A nanobody against an HxlR family regulator, mutation by mutation

Our target is a DNA-binding HxlR family transcriptional regulator from Actinomycetes.

Here is its sequence: MSIAIDVVGGKWKLHLMWVLAEGPQRFGQIRRLLTGVSEKVLAENLRHLEAAGVVHREIYPEIPPRVEYSLTPRGEELSEALSALEAWGDKHRDHVLSCELSTA

And here is our starting nanobody, numbered sequentially rather than by an antibody scheme: EVQVVESGGGLVQPGGSLRLSCAASGFIHFNLLVILGWYRQAPGNQHERVAIIFDDGTKHYPDSVKGRFTISRDNAKNTGYLQMNSLKSEDTAVYYCAAFDLVDDFKIYWGQGTQVTVSS

The predicted pose of the binder on its target:
Amino acid sequence: MSIAIDVVGGKWKLHLMWVLAEGPQRFGQIRRLLTGVSEKVLAENLRHLEAAGVVHREIYPEIPPRVEYSLTPRGEELSEALSALEAWGDKHRDHVLSCELSTA
Amino acid sequence: EVQVVESGGGLVQPGGSLRLSCAASGFIHFNLLVILGWYRQAPGNQHERVAIIFDDGTKHYPDSVKGRFTISRDNAKNTGYLQMNSLKSEDTAVYYCAAFDLVDDFKIYWGQGTQVTVSS
């Protein structure tokens, strides 16, 4: 299995990469953009992406403290690669879904 | 209901030590999403941050207490601690624990405060 798939595998990690491509986001902002994700699942996925070196967590020790998530340079490269895959999927959506329905 | 309660304040001589505790209850994901801070206020002064510990264990201290105060947390007990060593008269203040939930960027859960007095 490729390293890229291991990094972004799972239901939410690709969506997280997409959200963070727009710039730094706080946890609550990300959660509102990812309808249906639980707080626990979101926190765990962000920690996994941080551990993989594609997400950066910046701490601002002000009052109240602020924590922001953003893509690292490695994460930006991966986001660009994923955009190409997304475009392919969008372009071929109807054909792929037709094949899946005929085999169900 | 979320509650934050401090304990451990008191009277101590200069050079002495105290350990403050912060019991934080009612948080669903304390270990994943909650940041704890200790703040103090002396009469006539603004609040000063004296320690903060993030959900990942990262700690910050101002220069005024660095090397003398240590913040820690016990996620199994939903409790934070402030170990205060080498206390000075300038450390006399009401000490407040604050909890910050990353889910709600703007909400601060303050305790009632505990008095620390450093006097001969």

Every structure we discuss, and every gain, loss or tie in binding, is computed rather than measured.

We begin with p.Asp105Gly. In the starting design, our first reference, Asp105 of the CDR3 loop forms a salt bridge with the target's Arg26. The predicted verdict on binding: much worse. The mutant has no reliable placement on the target. Glycine removes the charge and frees the backbone, and either could be costly.

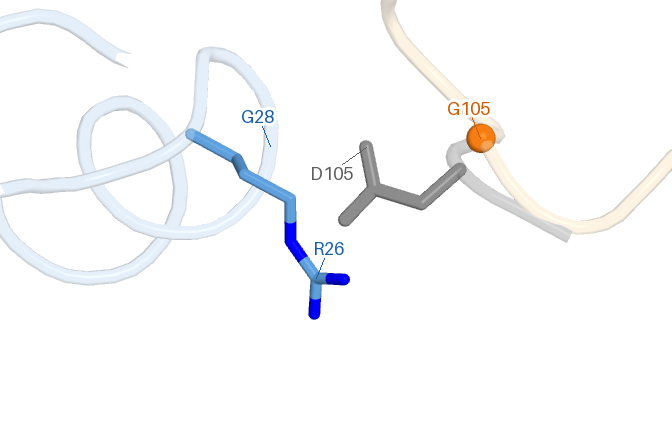
Here is p.Asp105Gly, with the old side chain gray, the new residue orange, and target Arg26 and Gly28 blue. Dashes in these pictures mark polar contacts in a single prediction; only those that persist from model to model count as bonds in the text.

Next we pair p.Ile35Val with p.Asp56Trp. Ile35, in CDR1, rests on target Pro65, while Asp56, in CDR2, pairs with target Arg57. The change seems to hurt predicted binding, and no trustworthy complex emerges. Trimming a hydrophobic contact or giving up the salt bridge might be responsible.

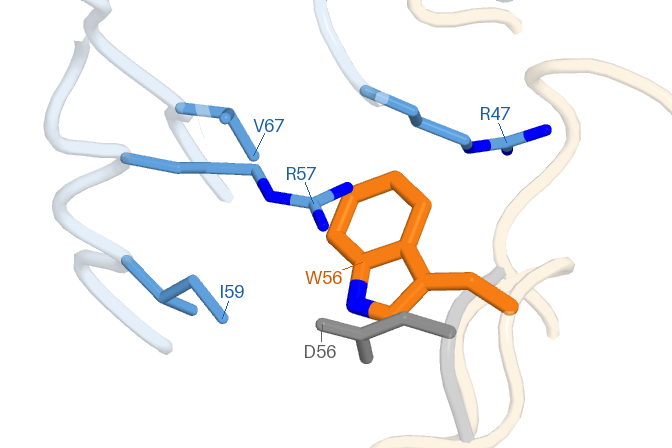
This is p.Asp56Trp among target Arg47, Arg57, Ile59 and Val67.

Now take p.Phe54Trp. This CDR2 phenylalanine lies against the target's Ile59, Pro65 and Val67. The mutation yields a binder expected to grip far less firmly than the reference. Its position is uncertain, but a double ring may simply not fit this hydrophobic patch.

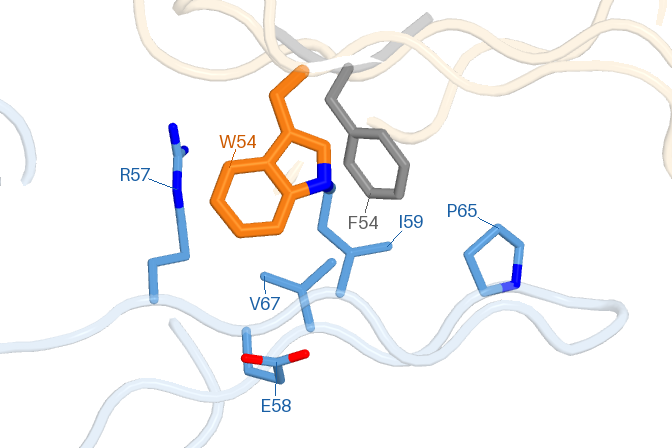
We see p.Phe54Trp beside target Ile59, Pro65 and Val67.

In CDR1, p.His29Tyr replaces a histidine that touches target Glu39. Computed binding after this step is about the same, so we keep histidine. The tyrosine reaches target Lys40 as well as Glu39, so an added contact need not bring a benefit.

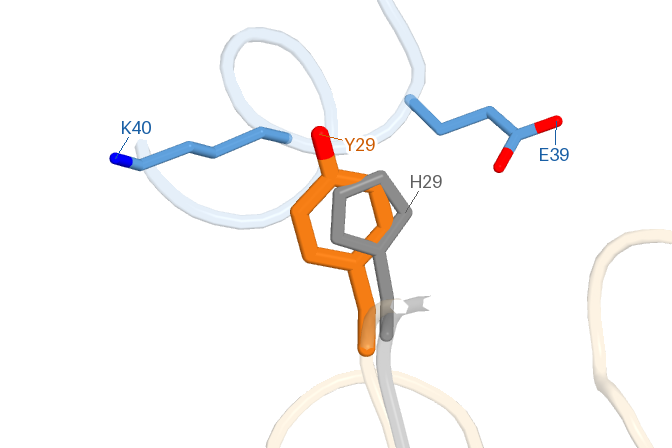
Target Glu39 and Lys40 appear with p.His29Tyr.

We then combine p.Leu33Phe and p.Phe54Tyr. Leu33, in CDR1, meets target Phe27 and Glu39, and Phe54 covers its hydrophobic patch. The pair is predicted to be highly detrimental. We have no dependable structure to inspect; added bulk at 33 or a hydroxyl on a nonpolar surface could each be at fault.

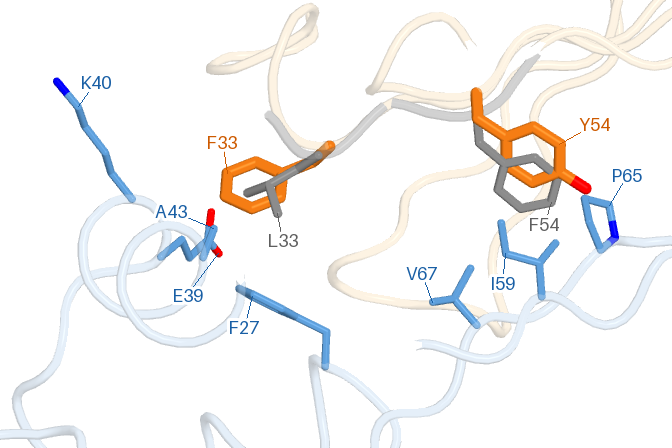
Here are p.Leu33Phe and p.Phe54Tyr with target Phe27, Glu39, Ile59, Pro65 and Val67.

Along CDR2, p.Thr58Trp and p.His60Tyr alter residues that lean on target Ile59 and Pro61, respectively. Grafting them onto the reference greatly loosens its modelled grip. The binder cannot be placed with confidence, and perhaps the two enlarged side chains crowd this stretch.

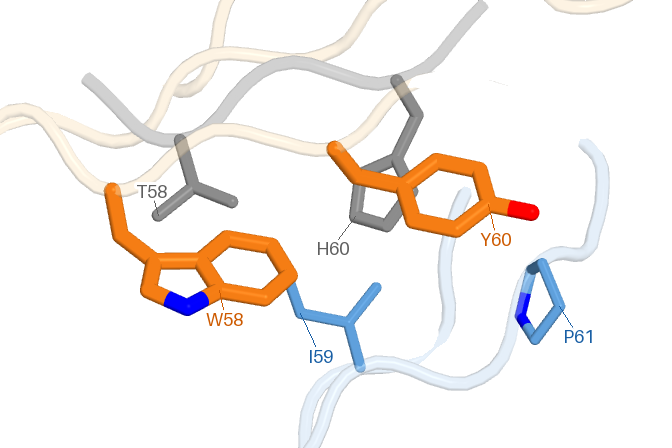
This view shows p.Thr58Trp and p.His60Tyr by target Ile59 and Pro61.

Back in CDR1 come p.Leu32Ile and p.Ile35Pro. Leu32 touches target Lys40 and hydrogen-bonds through its backbone to target Arg47; Ile35 sits on target Pro65. The computed verdict: binding worsens. The new contacts are unclear, though a beta-branched residue and a proline both restrict the backbone and might distort it.

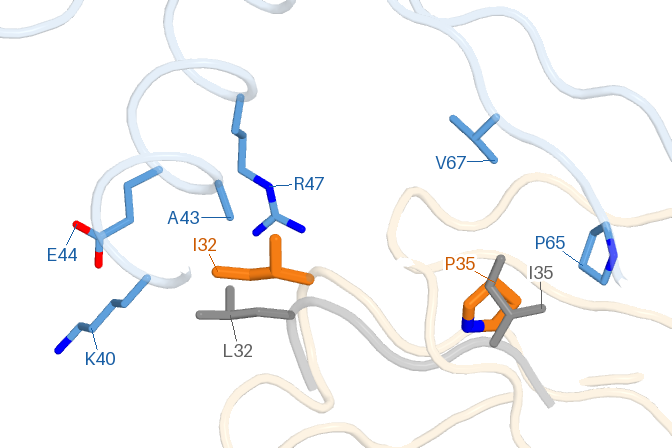
Target Lys40, Arg47 and Pro65 accompany p.Leu32Ile and p.Ile35Pro.

What about p.Ile35Leu with p.Phe54Tyr? Both original residues touch target Pro65. In the prediction, this change seems to hurt. Leu35 only grazes the target, and Tyr54 keeps just Ile59 of its patch. The binder's Trp110 picks up target Ile63, but hydrogen bonds to target Arg47 and Pro61 disappear. Uncovering Pro65 is a plausible cost.

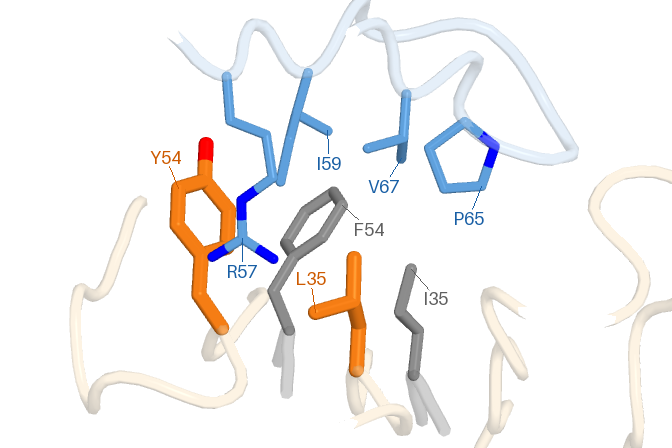
We see p.Ile35Leu and p.Phe54Tyr near target Arg57, Ile59, Pro65 and Val67.

Our next step joins p.His60Phe and p.Phe100Tyr. His60 contacts target Pro61, and Phe100, in CDR3, lies on target Pro64 and Pro65. This yields a binder predicted to hold more firmly, and it becomes our reference. Phe60 now spans target Ile59 and Pro61, while Tyr100 keeps both prolines and framework Arg49 gains target Ile63. A nonpolar ring plausibly suits Ile59, though we cannot divide the credit between the mutations.

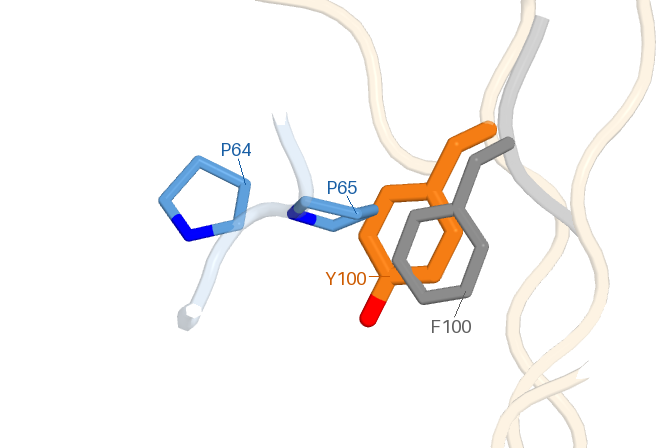
This is p.Phe100Tyr with target Pro64 and Pro65.

Now consider p.Ile28Lys and p.Asn31Gly in CDR1. Ile28 has no lasting target contact, and Asn31 only brushes target Arg47. Predicted binding afterward is stronger, and we carry both forward. Lys28 just reaches target Glu39, and Gly31 makes no consistent contact. That explains little; charge attraction or a more relaxed loop might contribute.

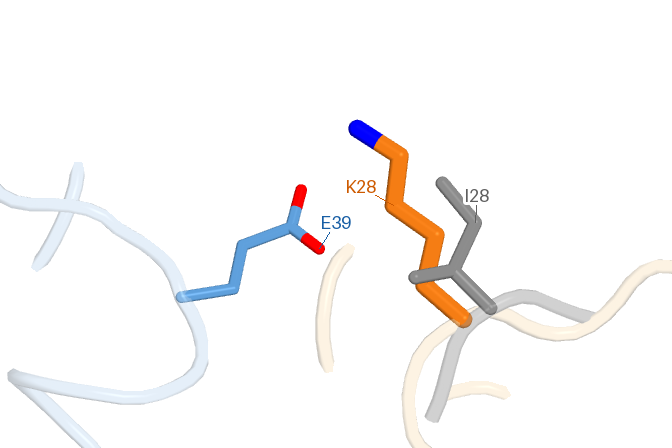
Here p.Ile28Lys appears with target Glu39.

With p.Phe60His and p.Tyr100Phe, we restore the starting residues where the reference covers target Ile59, Pro61, Pro64 and Pro65. The reversal is likely detrimental to binding. His60 and the binder's Arg49 lose target Ile59 and Ile63, respectively, while Phe100 retains its prolines. This supports keeping Phe60 and Tyr100, again only as a pair.

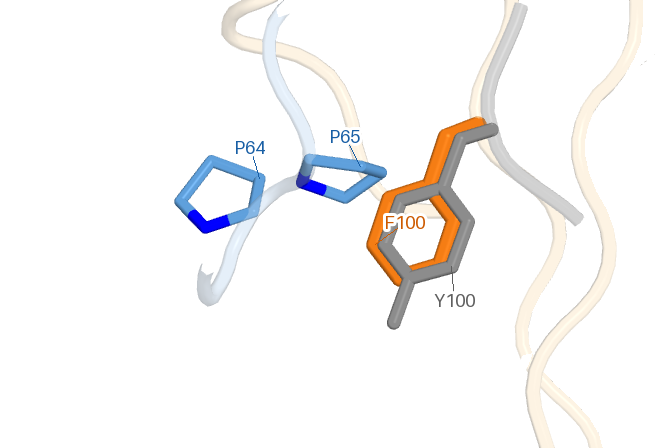
Target Pro64 and Pro65 are drawn with p.Tyr100Phe.

Then come p.Ile35Gln and p.Phe60Tyr. Ile35 touches target Pro65, and Phe60 target Ile59 and Pro61. Putting these into the reference loosens its predicted grip. Gln35 leaves Pro65 and merely skims target Arg57, and Tyr60 loses Ile59. Both add polarity where the target probably prefers hydrocarbon.

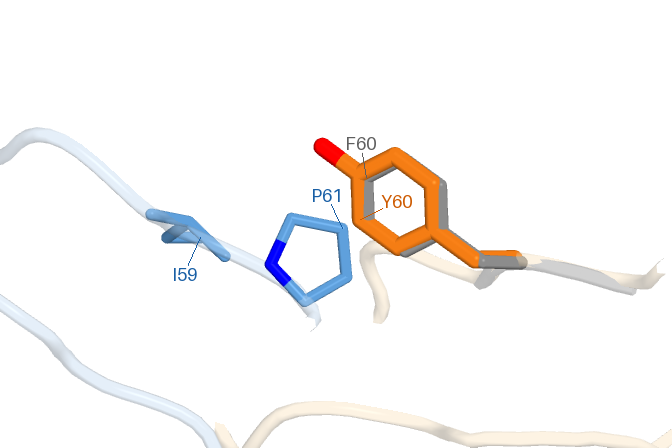
We see p.Phe60Tyr beside target Ile59 and Pro61.

In CDR3, p.Val103Lys replaces a valine lying against target Phe27 and Glu39. The predicted verdict: improved binding, and a new reference. Lys103 keeps both partners, and the binder's Leu32, Leu33 and Leu102 gain target Glu39, Val67 and Arg66, respectively. Lysine's carbon chain may suit the ring while its charge complements the glutamate, although no salt bridge appears.

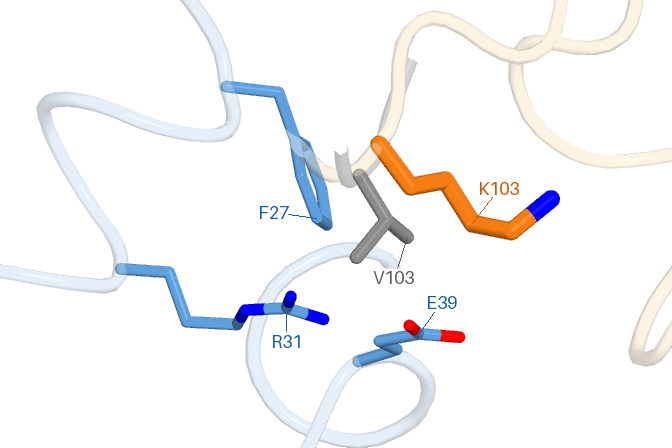
This is p.Val103Lys among target Phe27, Arg31 and Glu39.

Next are p.Leu32Glu and p.Leu33Ile. Leu32 now rests on target Glu39 and Ala43, and Leu33 on target Phe27 and Val67. The change seems to hurt computed binding badly. Glu32 keeps only Ala43, Ile33 trades Val67 for Glu39, and the binder's Asp104 loses its salt bridge to target Arg31. Repulsion from Glu39 and altered branching at 33 are both suspects.

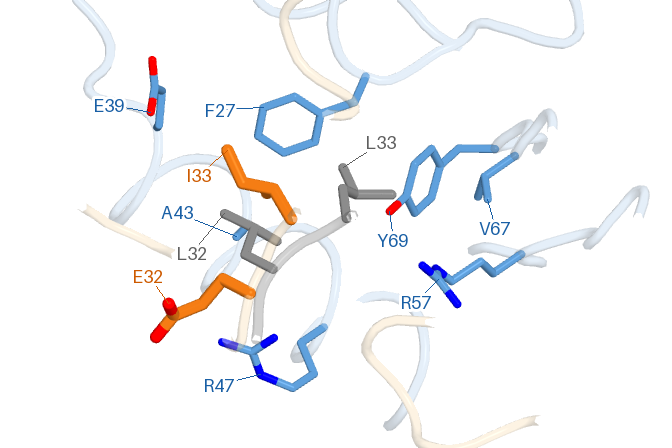
Here are p.Leu32Glu and p.Leu33Ile with target Phe27, Glu39, Ala43 and Val67.

We turn to p.Phe54Ile with p.Asp105Trp. In this reference, Phe54 covers target Ile59, Pro61, Pro65 and Val67, and Asp105 bridges target Arg26 and Arg32. The resulting binder is expected to grip far less firmly. No reliable arrangement emerges, but losing the flat ring, the charge or both could explain it.

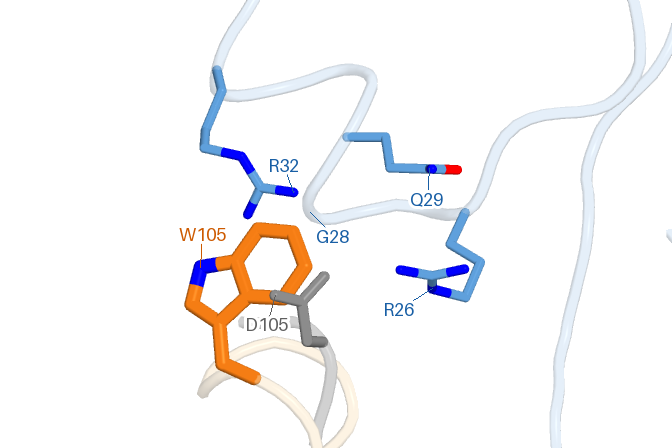
Laid onto the earlier design's pose, p.Asp105Trp appears by target Arg26 and Arg32.

At the same positions, p.Phe54Trp and p.Asp105Lys replace that ring and that arginine-paired acid. Predicted binding is much weaker, and the placement is again doubtful. Lysine would presumably repel the arginines, but tryptophan already fares poorly alone, so we cannot single out the charge.

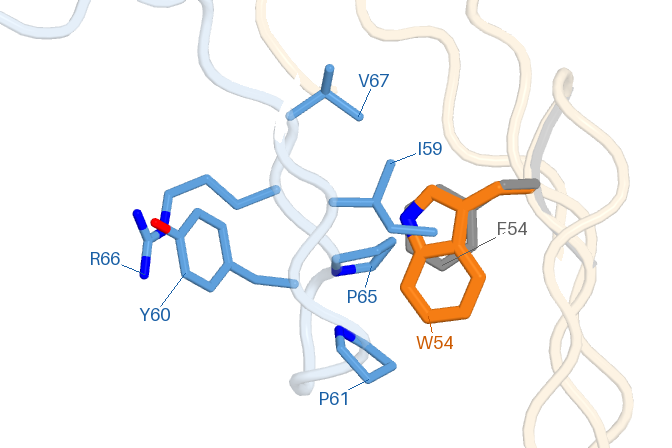
Overlaid on the earlier design's pose, p.Phe54Trp sits with target Ile59, Pro61, Pro65 and Val67.

Now p.Asp55Glu and p.Asp104Glu each lengthen an acid by one carbon. Asp55, in CDR2, pairs with target Arg57; Asp104, in CDR3, pairs with target Arg31, close to the like-charged Glu39. The step is predicted to be detrimental. Glu55 keeps its salt bridge, but Glu104 has no stable partner, which suggests that reach matters as well as charge.

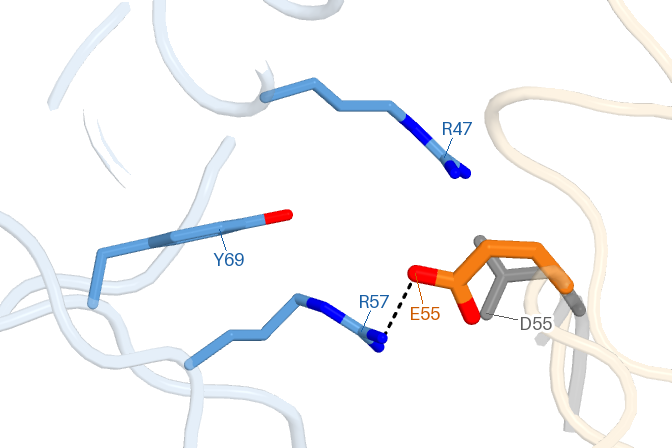
We see p.Asp55Glu near target Arg47, Arg57 and Tyr69.

Consider p.Phe54Val, at the ring spanning target Ile59, Pro61, Pro65 and Val67. Grafting it onto the reference sharply loosens the modelled grip. Valine reaches only Ile59, and the binder's Arg49 loses its hydrogen bond to the backbone of target Glu62. Hydrophobicity apparently is not enough without phenylalanine's size and shape.

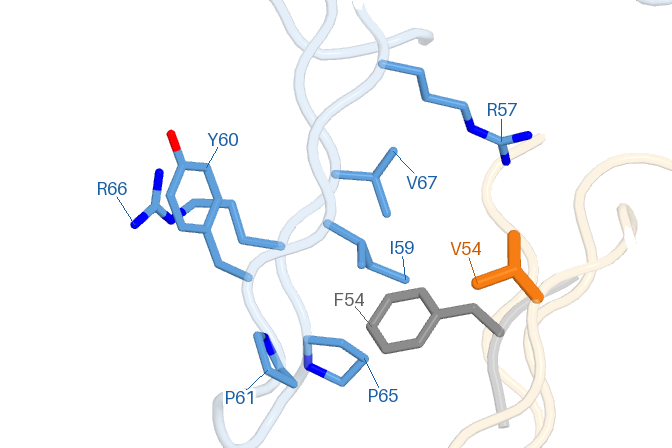
This is p.Phe54Val with target Ile59, Pro61, Pro65 and Val67.

Our best design therefore carries p.Ile28Lys, p.Asn31Gly, p.His60Phe, p.Phe100Tyr and p.Val103Lys. It is predicted to bind far better than the start, with moderate confidence in its interface.

Here is its sequence: EVQVVESGGGLVQPGGSLRLSCAASGFKHFGLLVILGWYRQAPGNQHERVAIIFDDGTKFYPDSVKGRFTISRDNAKNTGYLQMNSLKSEDTAVYYCAAYDLKDDFKIYWGQGTQVTVSS

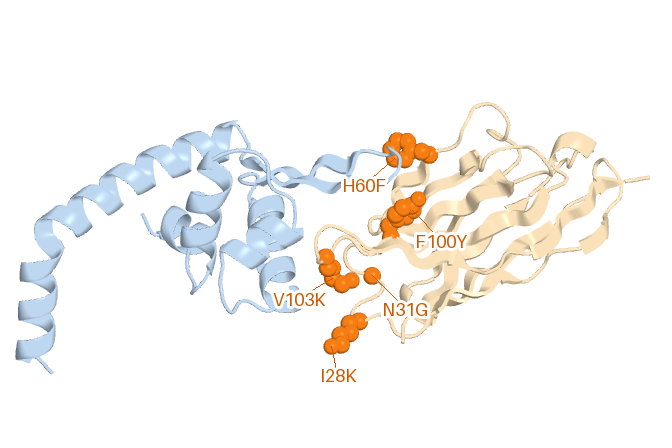
The whole complex shows the target in pale blue, the binder in pale orange, and side chains changed from the start as orange spheres.

So what does this target want? The predictions favor hydrophobic cover for its proline-rich stretch from Ile59 to Val67. On the binder, that means phenylalanine at 54, where both tryptophan and valine fall far short, together with Phe60 and Tyr100 as a pair and probably isoleucine at 35. They favor aspartates facing the target's arginines, most clearly at 105, opposite Arg26 and Arg32, and more tentatively at 55 and 56, opposite Arg57, and 104, opposite Arg31. Around target Phe27 and Glu39, they favor lysine at 103, leucines at 32 and 33, and Lys28 combined with Gly31.

They argue against resizing the binder's Phe54 or removing its acid at 105. Less certainly, since these mutations come in pairs, they also disfavor extra polarity at binder positions 35, 54 and 60, longer acids at 55 and 104, and a new negative charge at 32, beside the target's Glu39.